The target is a SpoIIAA-like protein from Thiomicrorhabdus.

Target sequence: MGFTLHRDDENNLLHAHYEKETSYQDRIDLLDQLIEVLKIQPMMNVLINVSEAESHMSDDEQLEYGKRLARHAHYFLRNKTAIVKKHHNPHPFILVSAYAEGLDSIVEFSKVTEALAWINGEIS

Starting nanobody binder, numbered sequentially like the target: QVQLQESGGGLVQAGGSLRLSCAASGSIGIIDRMGWYRQAPGKQREFVAISIGGSTGSAGSVKGRFTISRDNAKNTVYLQMNSLEPEDTAVYYCNVRDGGRRYWGQGTQVTVSA

Predicted structure:
Amino acid sequence: MGFTLHRDDENNLLHAHYEKETSYQDRIDLLDQLIEVLKIQPMMNVLINVSEAESHMSDDEQLEYGKRLARHAHYFLRNKTAIVKKHHNPHPFILVSAYAEGLDSIVEFSKVTEALAWINGEIS
Amino acid sequence: QVQLQESGGGLVQAGGSLRLSCAASGSIGIIDRMGWYRQAPGKQREFVAISIGGSTGSAGSVKGRFTISRDNAKNTVYLQMNSLEPEDTAVYYCNVRDGGRRYWGQGTQVTVSA
């Protein structure tokens, strides 16, 4: 399994971390696990650290992932989702696709500290 | 601190075109995410178009009519608005995110007459 998922109930936060070796199926599995938690706790915020992942999605995989995210967009509208990535965004189609479907509550950052500040309302 | 300068708004007849520009200054480097929102009188501000890295997208209500583009060397984003309709009348706001912070421009008025 190429990711970890940890619930931090004290901070109302789901922590996800992609391992260096991740597959497309690992990305789908993480998304599905996030959705299952958010069905029960819809106000819980999410931090996904993808900065150590070295895998690449094809353009087709990015589009299919984006469509899956869009179909489940309502689980991400009452919370904040931060993605921590390397400076270079290797998969811009995912987020652009989500924005086009009205899901602009998912935001990318290059530093964990920025992501946490945004999640905690310290920056907008 | 990022400062945004919007331009290009105005009065146009239905079916016409306008091109909005937004120049960002005060950033150390290239701003990855730049976009446009709009707010019509009495309505909530709504998403129009976004550019993230080399990818772009737009809201369904303007798809095919509005095109976002950018000049990374100038940290400037553009919105080409074609086939304008009276329902496009709004204040258009530039939005960027830099260093984790979101910045808004002052807005530029677009008025489309019937």

Every structure and outcome here is computed, and none has been confirmed by experiment.

## Step 1: S55D

We begin with S55D in the binder's CDR2, and predicted affinity falls sharply. The serine rests against the target's P92 and F93, while the aspartate variant cannot be placed reliably. A proline ring and a phenyl ring offer a carboxylate no good partner, so the likely cost is pushing a charge against a nonpolar surface.

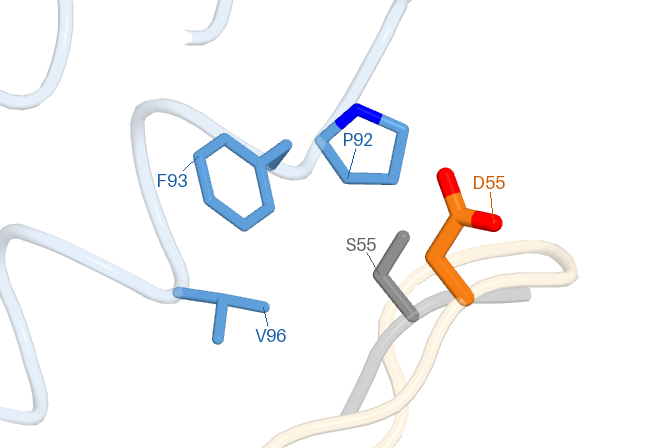
S55D beside the target's P92, F93 and V96, with the old side chain gray, the new one orange and target residues blue. Dashes in these pictures mark polar contacts in a single prediction; the text counts only contacts that most of the models share.

## Step 2: R102T

Now to CDR3, where R102T scores below the starting design. The arginine only grazes the target's S124, and the threonine variant has no dependable binding mode. So faint a contact hardly explains the loss, though the arginine's reach or charge may matter.

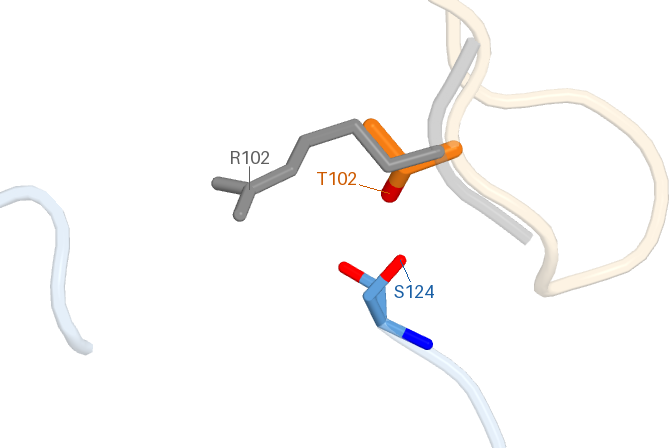
R102T near the target's S124, with the variant laid onto the earlier design's pose.

## Step 3: R33S, T56D, S58Y, R101T

With R33S, T56D, S58Y and R101T together, computed binding goes down a long way. The binder's R33, in CDR1, hydrogen-bonds to and lies against the target's Y99, and its R101 leans on the target's I123. T56 and S58, in CDR2, only brush the target's V96 and A100. Shortening both arginines could forfeit their contacts, but the new arrangement is uncertain and we cannot blame any single mutation.

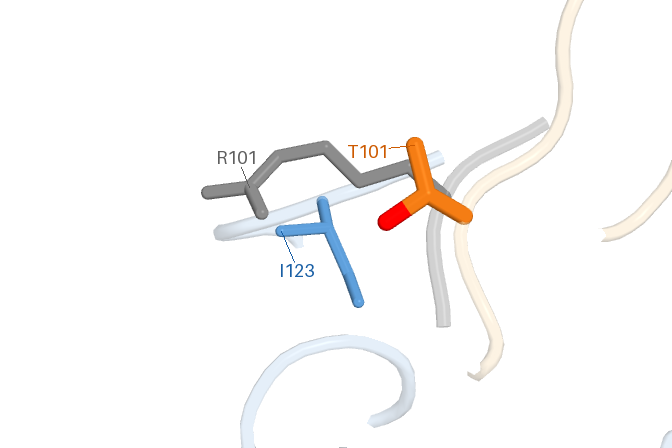
R101T near the target's I123, with the variant laid onto the earlier design's pose.

## Step 4: R33N, S55R, A59K, R97E

The combination of R33N, S55R, A59K and R97E is expected to hurt. It alters the binder residues that meet the target's Y99, P92 and F93, along with A59, which skims the target's A100. It also reverses the charge of R97 in CDR3, which sits against the target's V107 and hydrogen-bonds to the backbone of S124. Glutamate cannot donate such a bond, but without a trustworthy complex that is only one candidate cause.

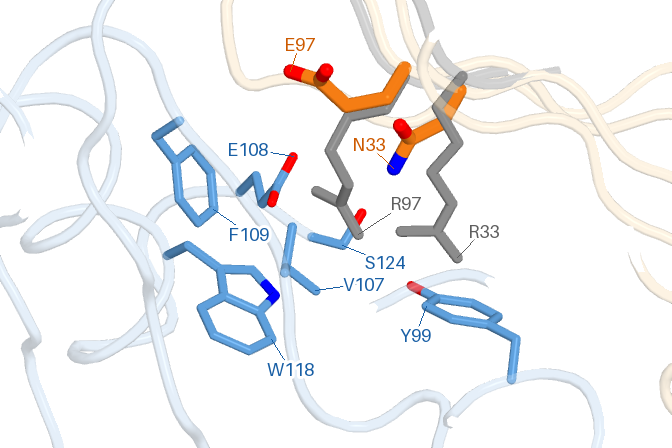
R97E and R33N near the target's Y99, V107, E108 and S124, with the variant laid onto the earlier design's pose.

## Step 5: G99R

G99R, in the binder's CDR3, lowers predicted affinity. The glycine just reaches the target's E114, so you might imagine an arginine forming a salt bridge there. But the variant has no well-defined position on the target. Perhaps the loop needs glycine's flexibility or lacks room for a long side chain.

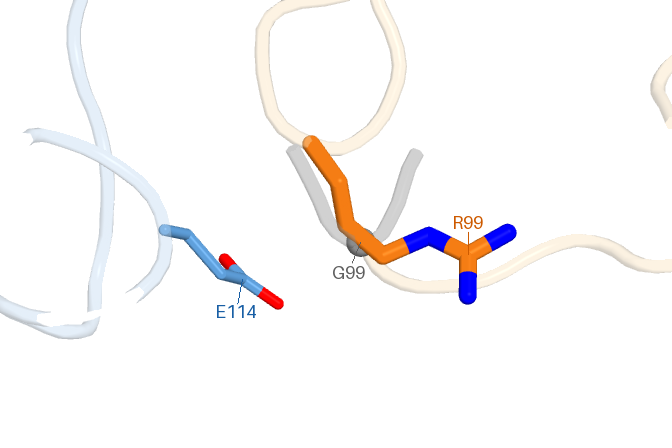
G99R near the target's E114.

## Step 6: I50K

When we make I50K in CDR2, computed binding goes down. The isoleucine lies against Y99 on a target helix, a natural pairing of hydrocarbon and aromatic ring. Where the lysine would sit is unclear, but it plausibly brings a charge into a spot that is better kept nonpolar.

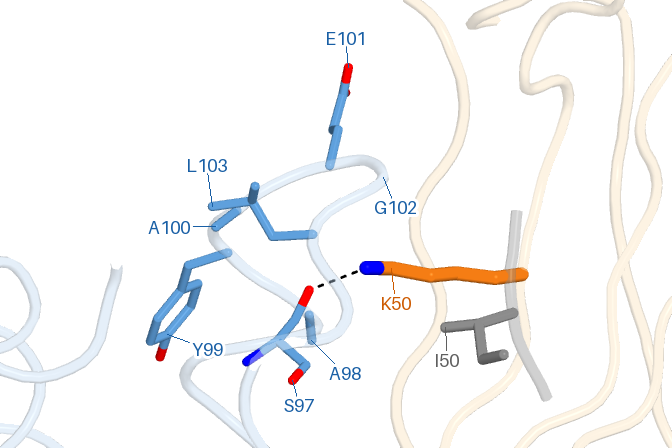
I50K beside the target's Y99, A100 and neighboring residues.

## Step 7: R102H

R102H scores below the starting design, which remains the best design so far. Histidine is shorter than arginine and mostly neutral, and this variant finds no convincing fit. The original light touch on the target's S124 again explains little, but two different replacements now suggest that arginine supplies something useful.

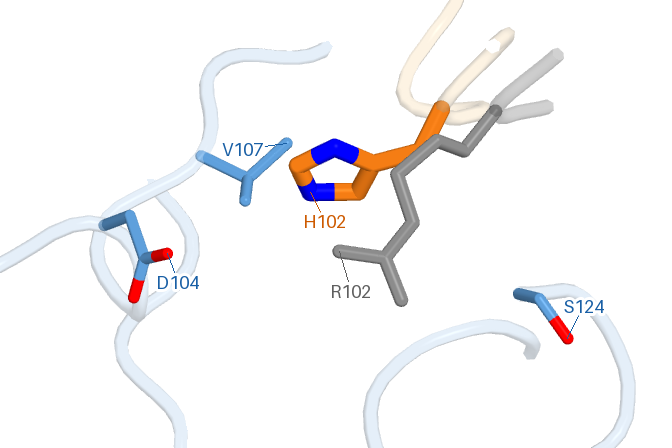
R102H near the target's D104, V107 and S124.

## Step 8: I52D

Next is I52D in CDR2, and predicted affinity falls steeply. The isoleucine nestles against L95, V96 and Y99, a hydrophobic face of the target's helix. The aspartate variant yields no reliable complex. It probably pays twice, giving up nonpolar contact and putting a charge where it would have to shed water.

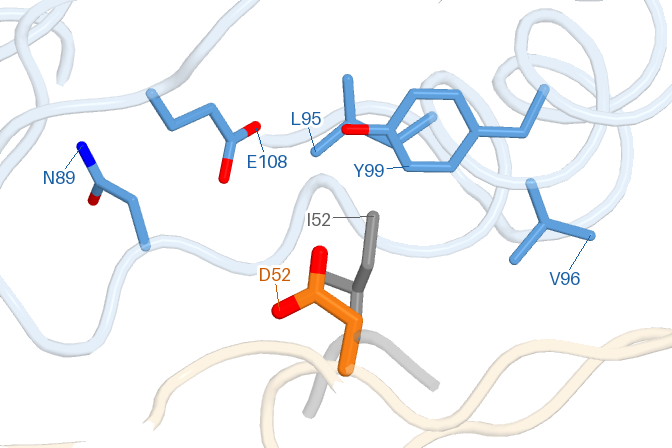
I52D among the target's L95, V96 and Y99.

## Step 9: I52A

At the same position, I52A is expected to hurt, though less than aspartate. Its placement is also unresolved. Alanine carries no charge, but a lone methyl group is unlikely to span the target's L95, V96 and Y99 as isoleucine does. Being nonpolar is apparently not enough here.

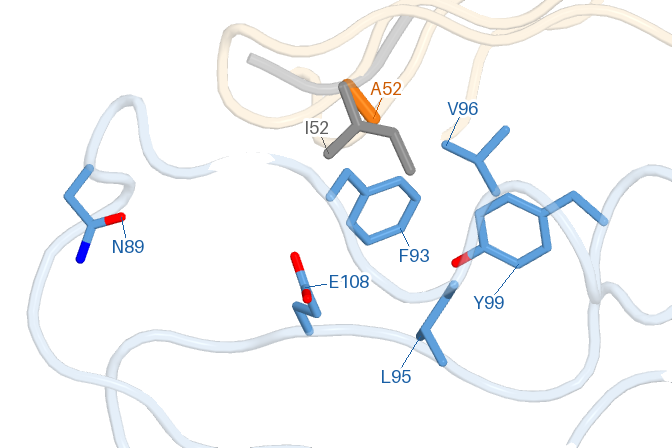
I52A among the target's L95, V96 and Y99.

## Step 10: I50L, I52W, T56Y, R102Q

Computed binding goes down with I50L, I52W, T56Y and R102Q. Both binder isoleucines on the target's L95, V96 and Y99 patch change shape, while the other two positions had only marginal contact with its V96 and S124. Tryptophan could crowd the helix, yet replacing R102 has already been costly alone. With no settled structure, we cannot separate these effects.

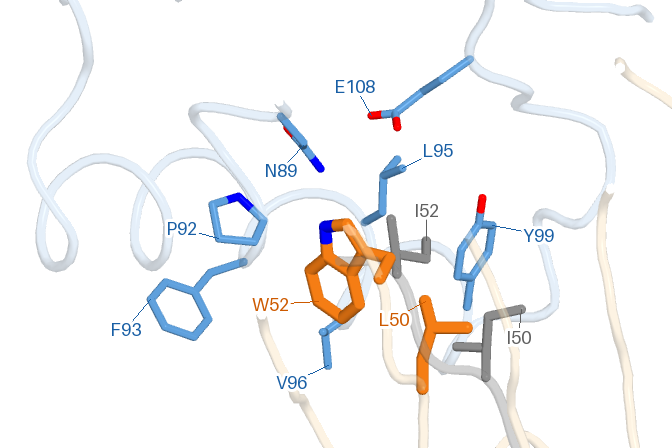
I52W and I50L near the target's L95, V96 and Y99.

## Step 11: R102P

R102P makes predicted affinity fall. Proline removes the positive charge and constrains the CDR3 backbone, and the variant cannot be positioned with any certainty. The arginine's glancing contact with the target's S124 still does not account for how sensitive this position is.

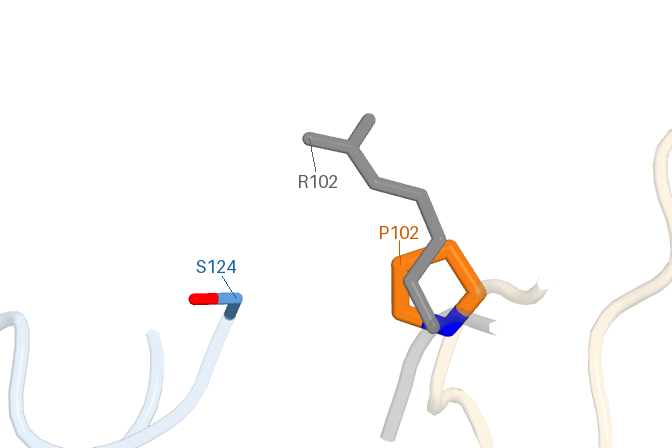
R102P near the target's S124.

## Step 12: R33H

R33H, in CDR1, scores above the starting design and becomes the best design so far. Where arginine hydrogen-bonded to and rested on the target's Y99, histidine does both with E108, on a target strand. Elsewhere, the binder's I52 gains contact with the target's P92, and its R97 loses the bond to the S124 backbone. The compact ring may supply a hydrogen bond while letting the binder settle more closely against the target.

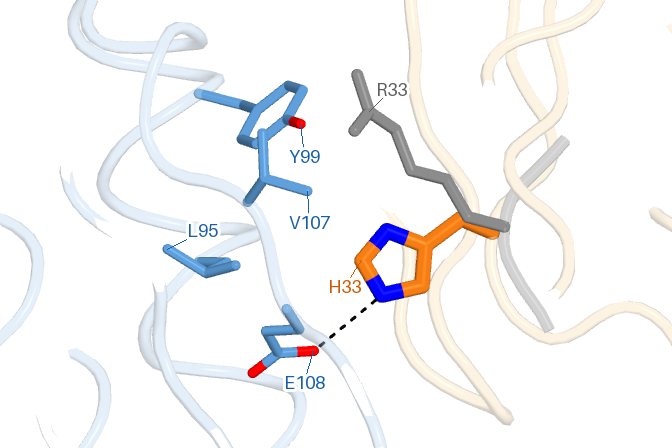
R33H near the target's Y99 and E108.

## Step 13: I50T, I52L, S58D, G100R

On the R33H design we add I50T, I52L, S58D and G100R, and computed binding goes down heavily. The binder's I50 was covering the target's V96 and Y99, and its I52 the target's P92, L95 and V96. S58 only brushed the target's A100, and G100 its E108, F109 and E114. Disturbing both isoleucines is a reasonable suspect, as are two new charges, but no credible complex emerges to decide between them.

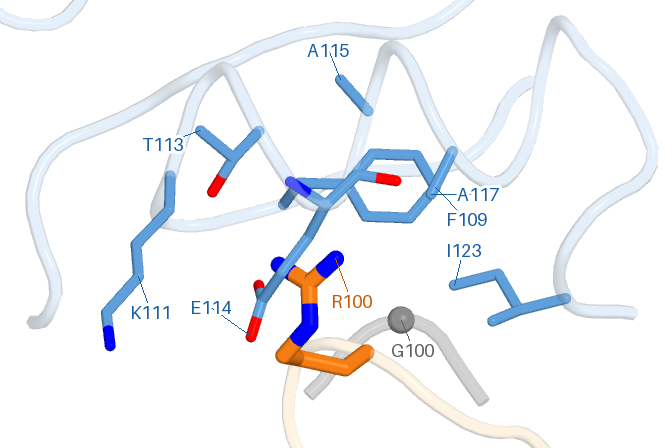
G100R near the target's F109, E114 and I123, with the variant laid onto the earlier design's pose.

## Step 14: R97G

R97G is expected to hurt badly. The arginine lies against the target's V107, and glycine leaves no side chain to do so. The variant's binding mode is undetermined. I would infer that the lost contact matters, and a floppier CDR3 may add to the cost.

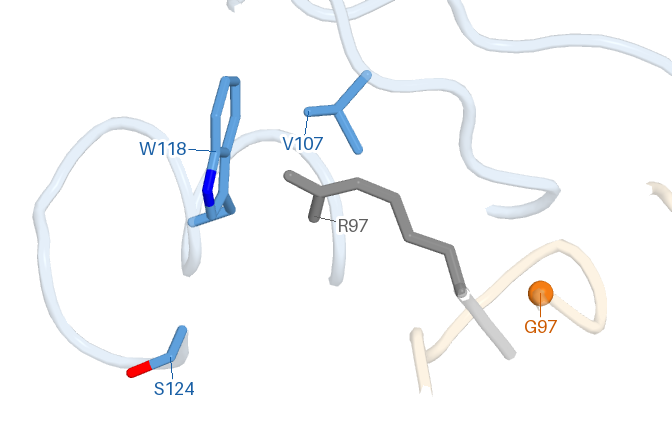
R97G near the target's V107, W118 and S124.

## Step 15: S55P, A59F, R97K, R101G

S55P, A59F, R97K and R101G together score far below the best design so far. The binder's S55 was meeting the target's P92 and F93, its R97 the target's V107, and its R101 the target's I123. The binder's A59, only skimming the target's A100, becomes a bulky ring. Proline and glycine could also reshape their loops, but the structure is too uncertain to single out a cause.

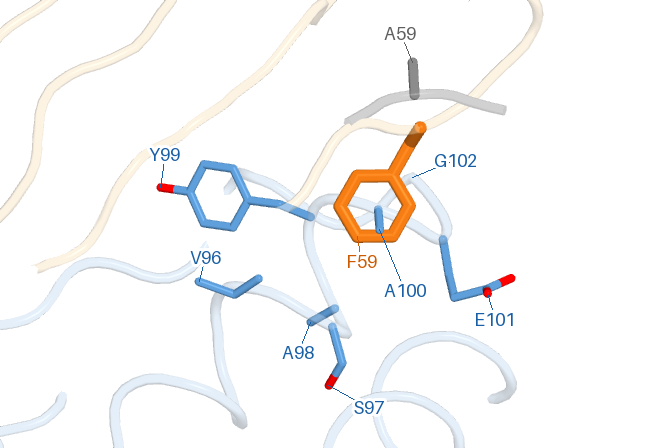
A59F near the target's Y99 and A100, with the variant laid onto the earlier design's pose.

## Step 16: I52F

With I52F, predicted affinity falls a great deal. The isoleucine fits against the target's P92, L95 and V96, and the phenylalanine variant has no reliable fit, although it is just as hydrophobic. Taken with aspartate and alanine, this suggests that the site selects for size and branched shape as well as nonpolar character.

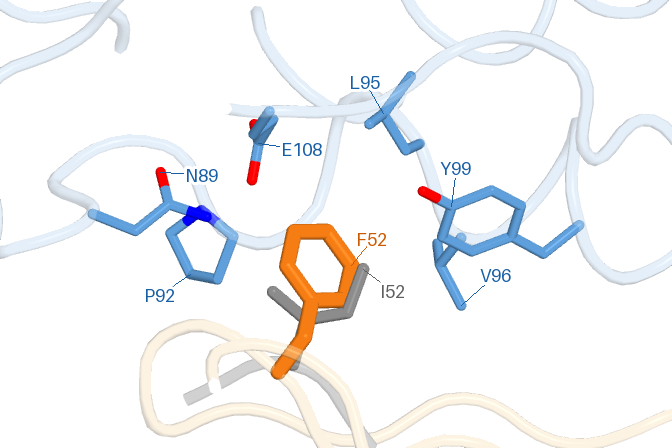
I52F among the target's P92, L95, V96 and Y99.

## Step 17: S55A

S55A sends computed binding up strongly, and we carry it forward alongside R33H. Alanine touches the same target residues as serine, P92 and F93, and the binder's framework Y37 gains contact with the target's D104. The side chain has simply lost its hydroxyl. Recall aspartate at this position: both results fit a surface that prefers a small nonpolar group to a polar one.

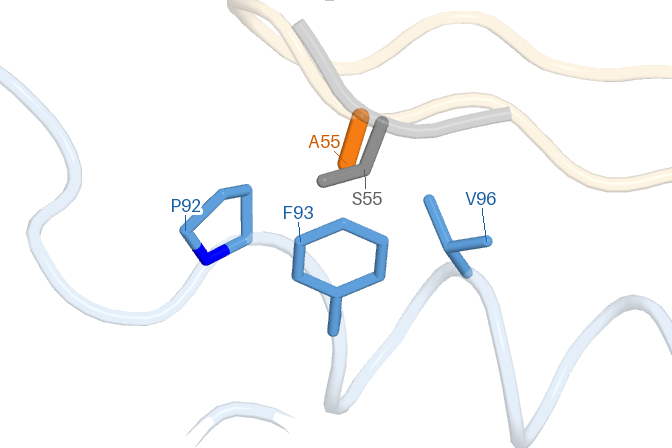
S55A beside the target's P92, F93 and V96.

## Step 18: G53L, G54R, S58Y, G100P

Predicted affinity rises with G53L, G54R, S58Y and G100P, and all four join the best design so far. In CDR2, two glycines without steady contacts give way to L53, against the target's N89 and P92, and R54, which lies along P92 and F93 and forms a salt bridge with the target's D59. Y58, like the serine before it, only grazes the target's A100. In CDR3, a glycine with faint contacts becomes P100, seated against the target's V107, F109, W118 and S124.

The rest of the binder adjusts. H33 now rests on and hydrogen-bonds to the target's Y99, while no longer lying against E108. F47 gains contact with the target's A100, and Y37 and R97 stop pressing on its D104 and V107, respectively. The added surface and perhaps stiffer loops could explain the gain, but no mutation can take the credit alone.

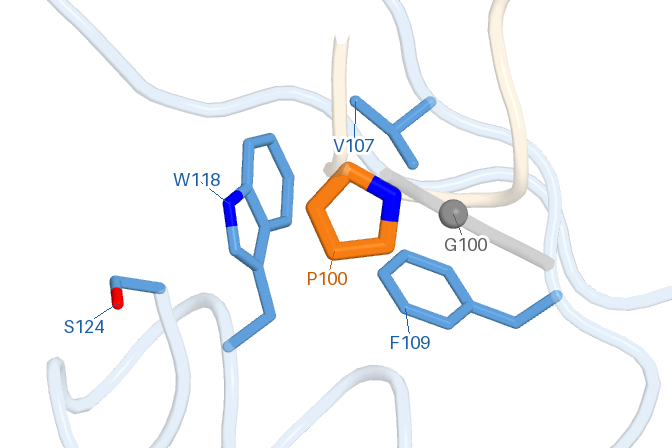
G100P against the target's V107, F109, W118 and S124, with the old binder laid onto the new pose.

## Step 19: R102Y

R102Y makes computed binding go down sharply. In the best design so far, the arginine forms a salt bridge with the target's D104 and hydrogen-bonds to its backbone. Tyrosine gives up both and rests on the target's V107, which the binder's P100 no longer touches. A new salt bridge between the binder's D32 and the target's K85 does not compensate. The arginine's long, charged reach is probably what counts, consistent with the earlier losses at this position.

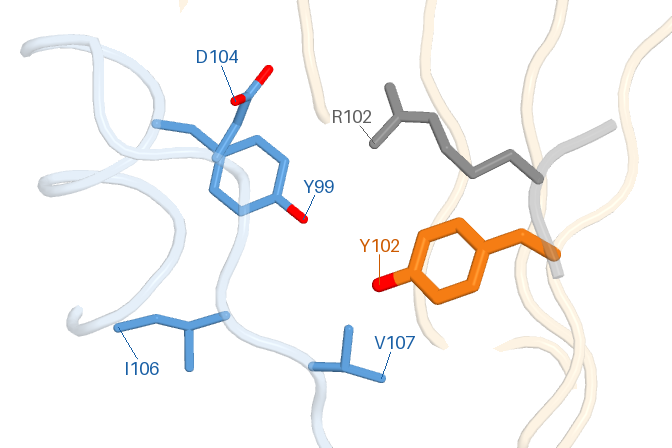
R102Y near the target's D104 and V107.

## What this target wants

The best design overall comes from step 18. It carries R33H, G53L, G54R, S55A, S58Y and G100P, and its predicted affinity is far above that of the start.

Final sequence: QVQLQESGGGLVQAGGSLRLSCAASGSIGIIDHMGWYRQAPGKQREFVAISILRATGYAGSVKGRFTISRDNAKNTVYLQMNSLEPEDTAVYYCNVRDGPRRYWGQGTQVTVSA

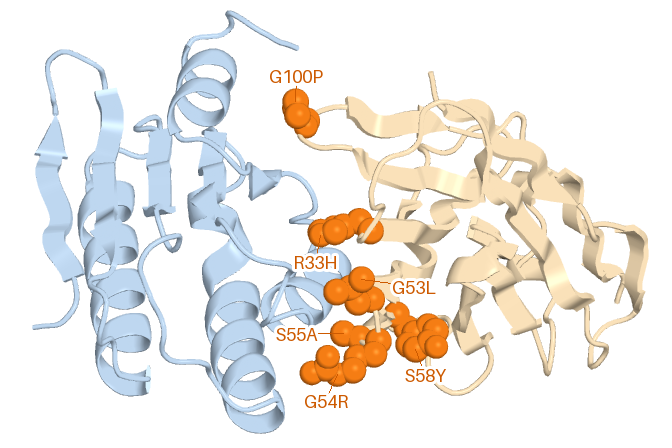
The final complex, with the target pale blue, the binder pale orange and the side chains that differ from the start as orange spheres.

The predictions favor a close nonpolar fit over the target's P92, F93, L95, V96, Y99 and A100. On the binder, that means isoleucines at 50 and 52 and a small alanine at 55, with framework F47 alongside. L53 extends this contact, and P100 covers a second patch at the target's V107, F109 and W118, though both were tested only within a group.

Around these patches, the predictions favor well-placed polar partners. The binder's H33 hydrogen-bonds to the target's Y99 and E108. Its R97 bonds to the target's Y99 and the backbone of D104 and I106, while its Y37 and R102 engage D104. R54, from the same group as L53 and P100, pairs with the target's D59.

What they disfavor is lysine at binder position 50, aspartate at 52 or 55, a much smaller or an aromatic side chain at 52, arginine in place of G99, and the loss of arginine at 97 or 102.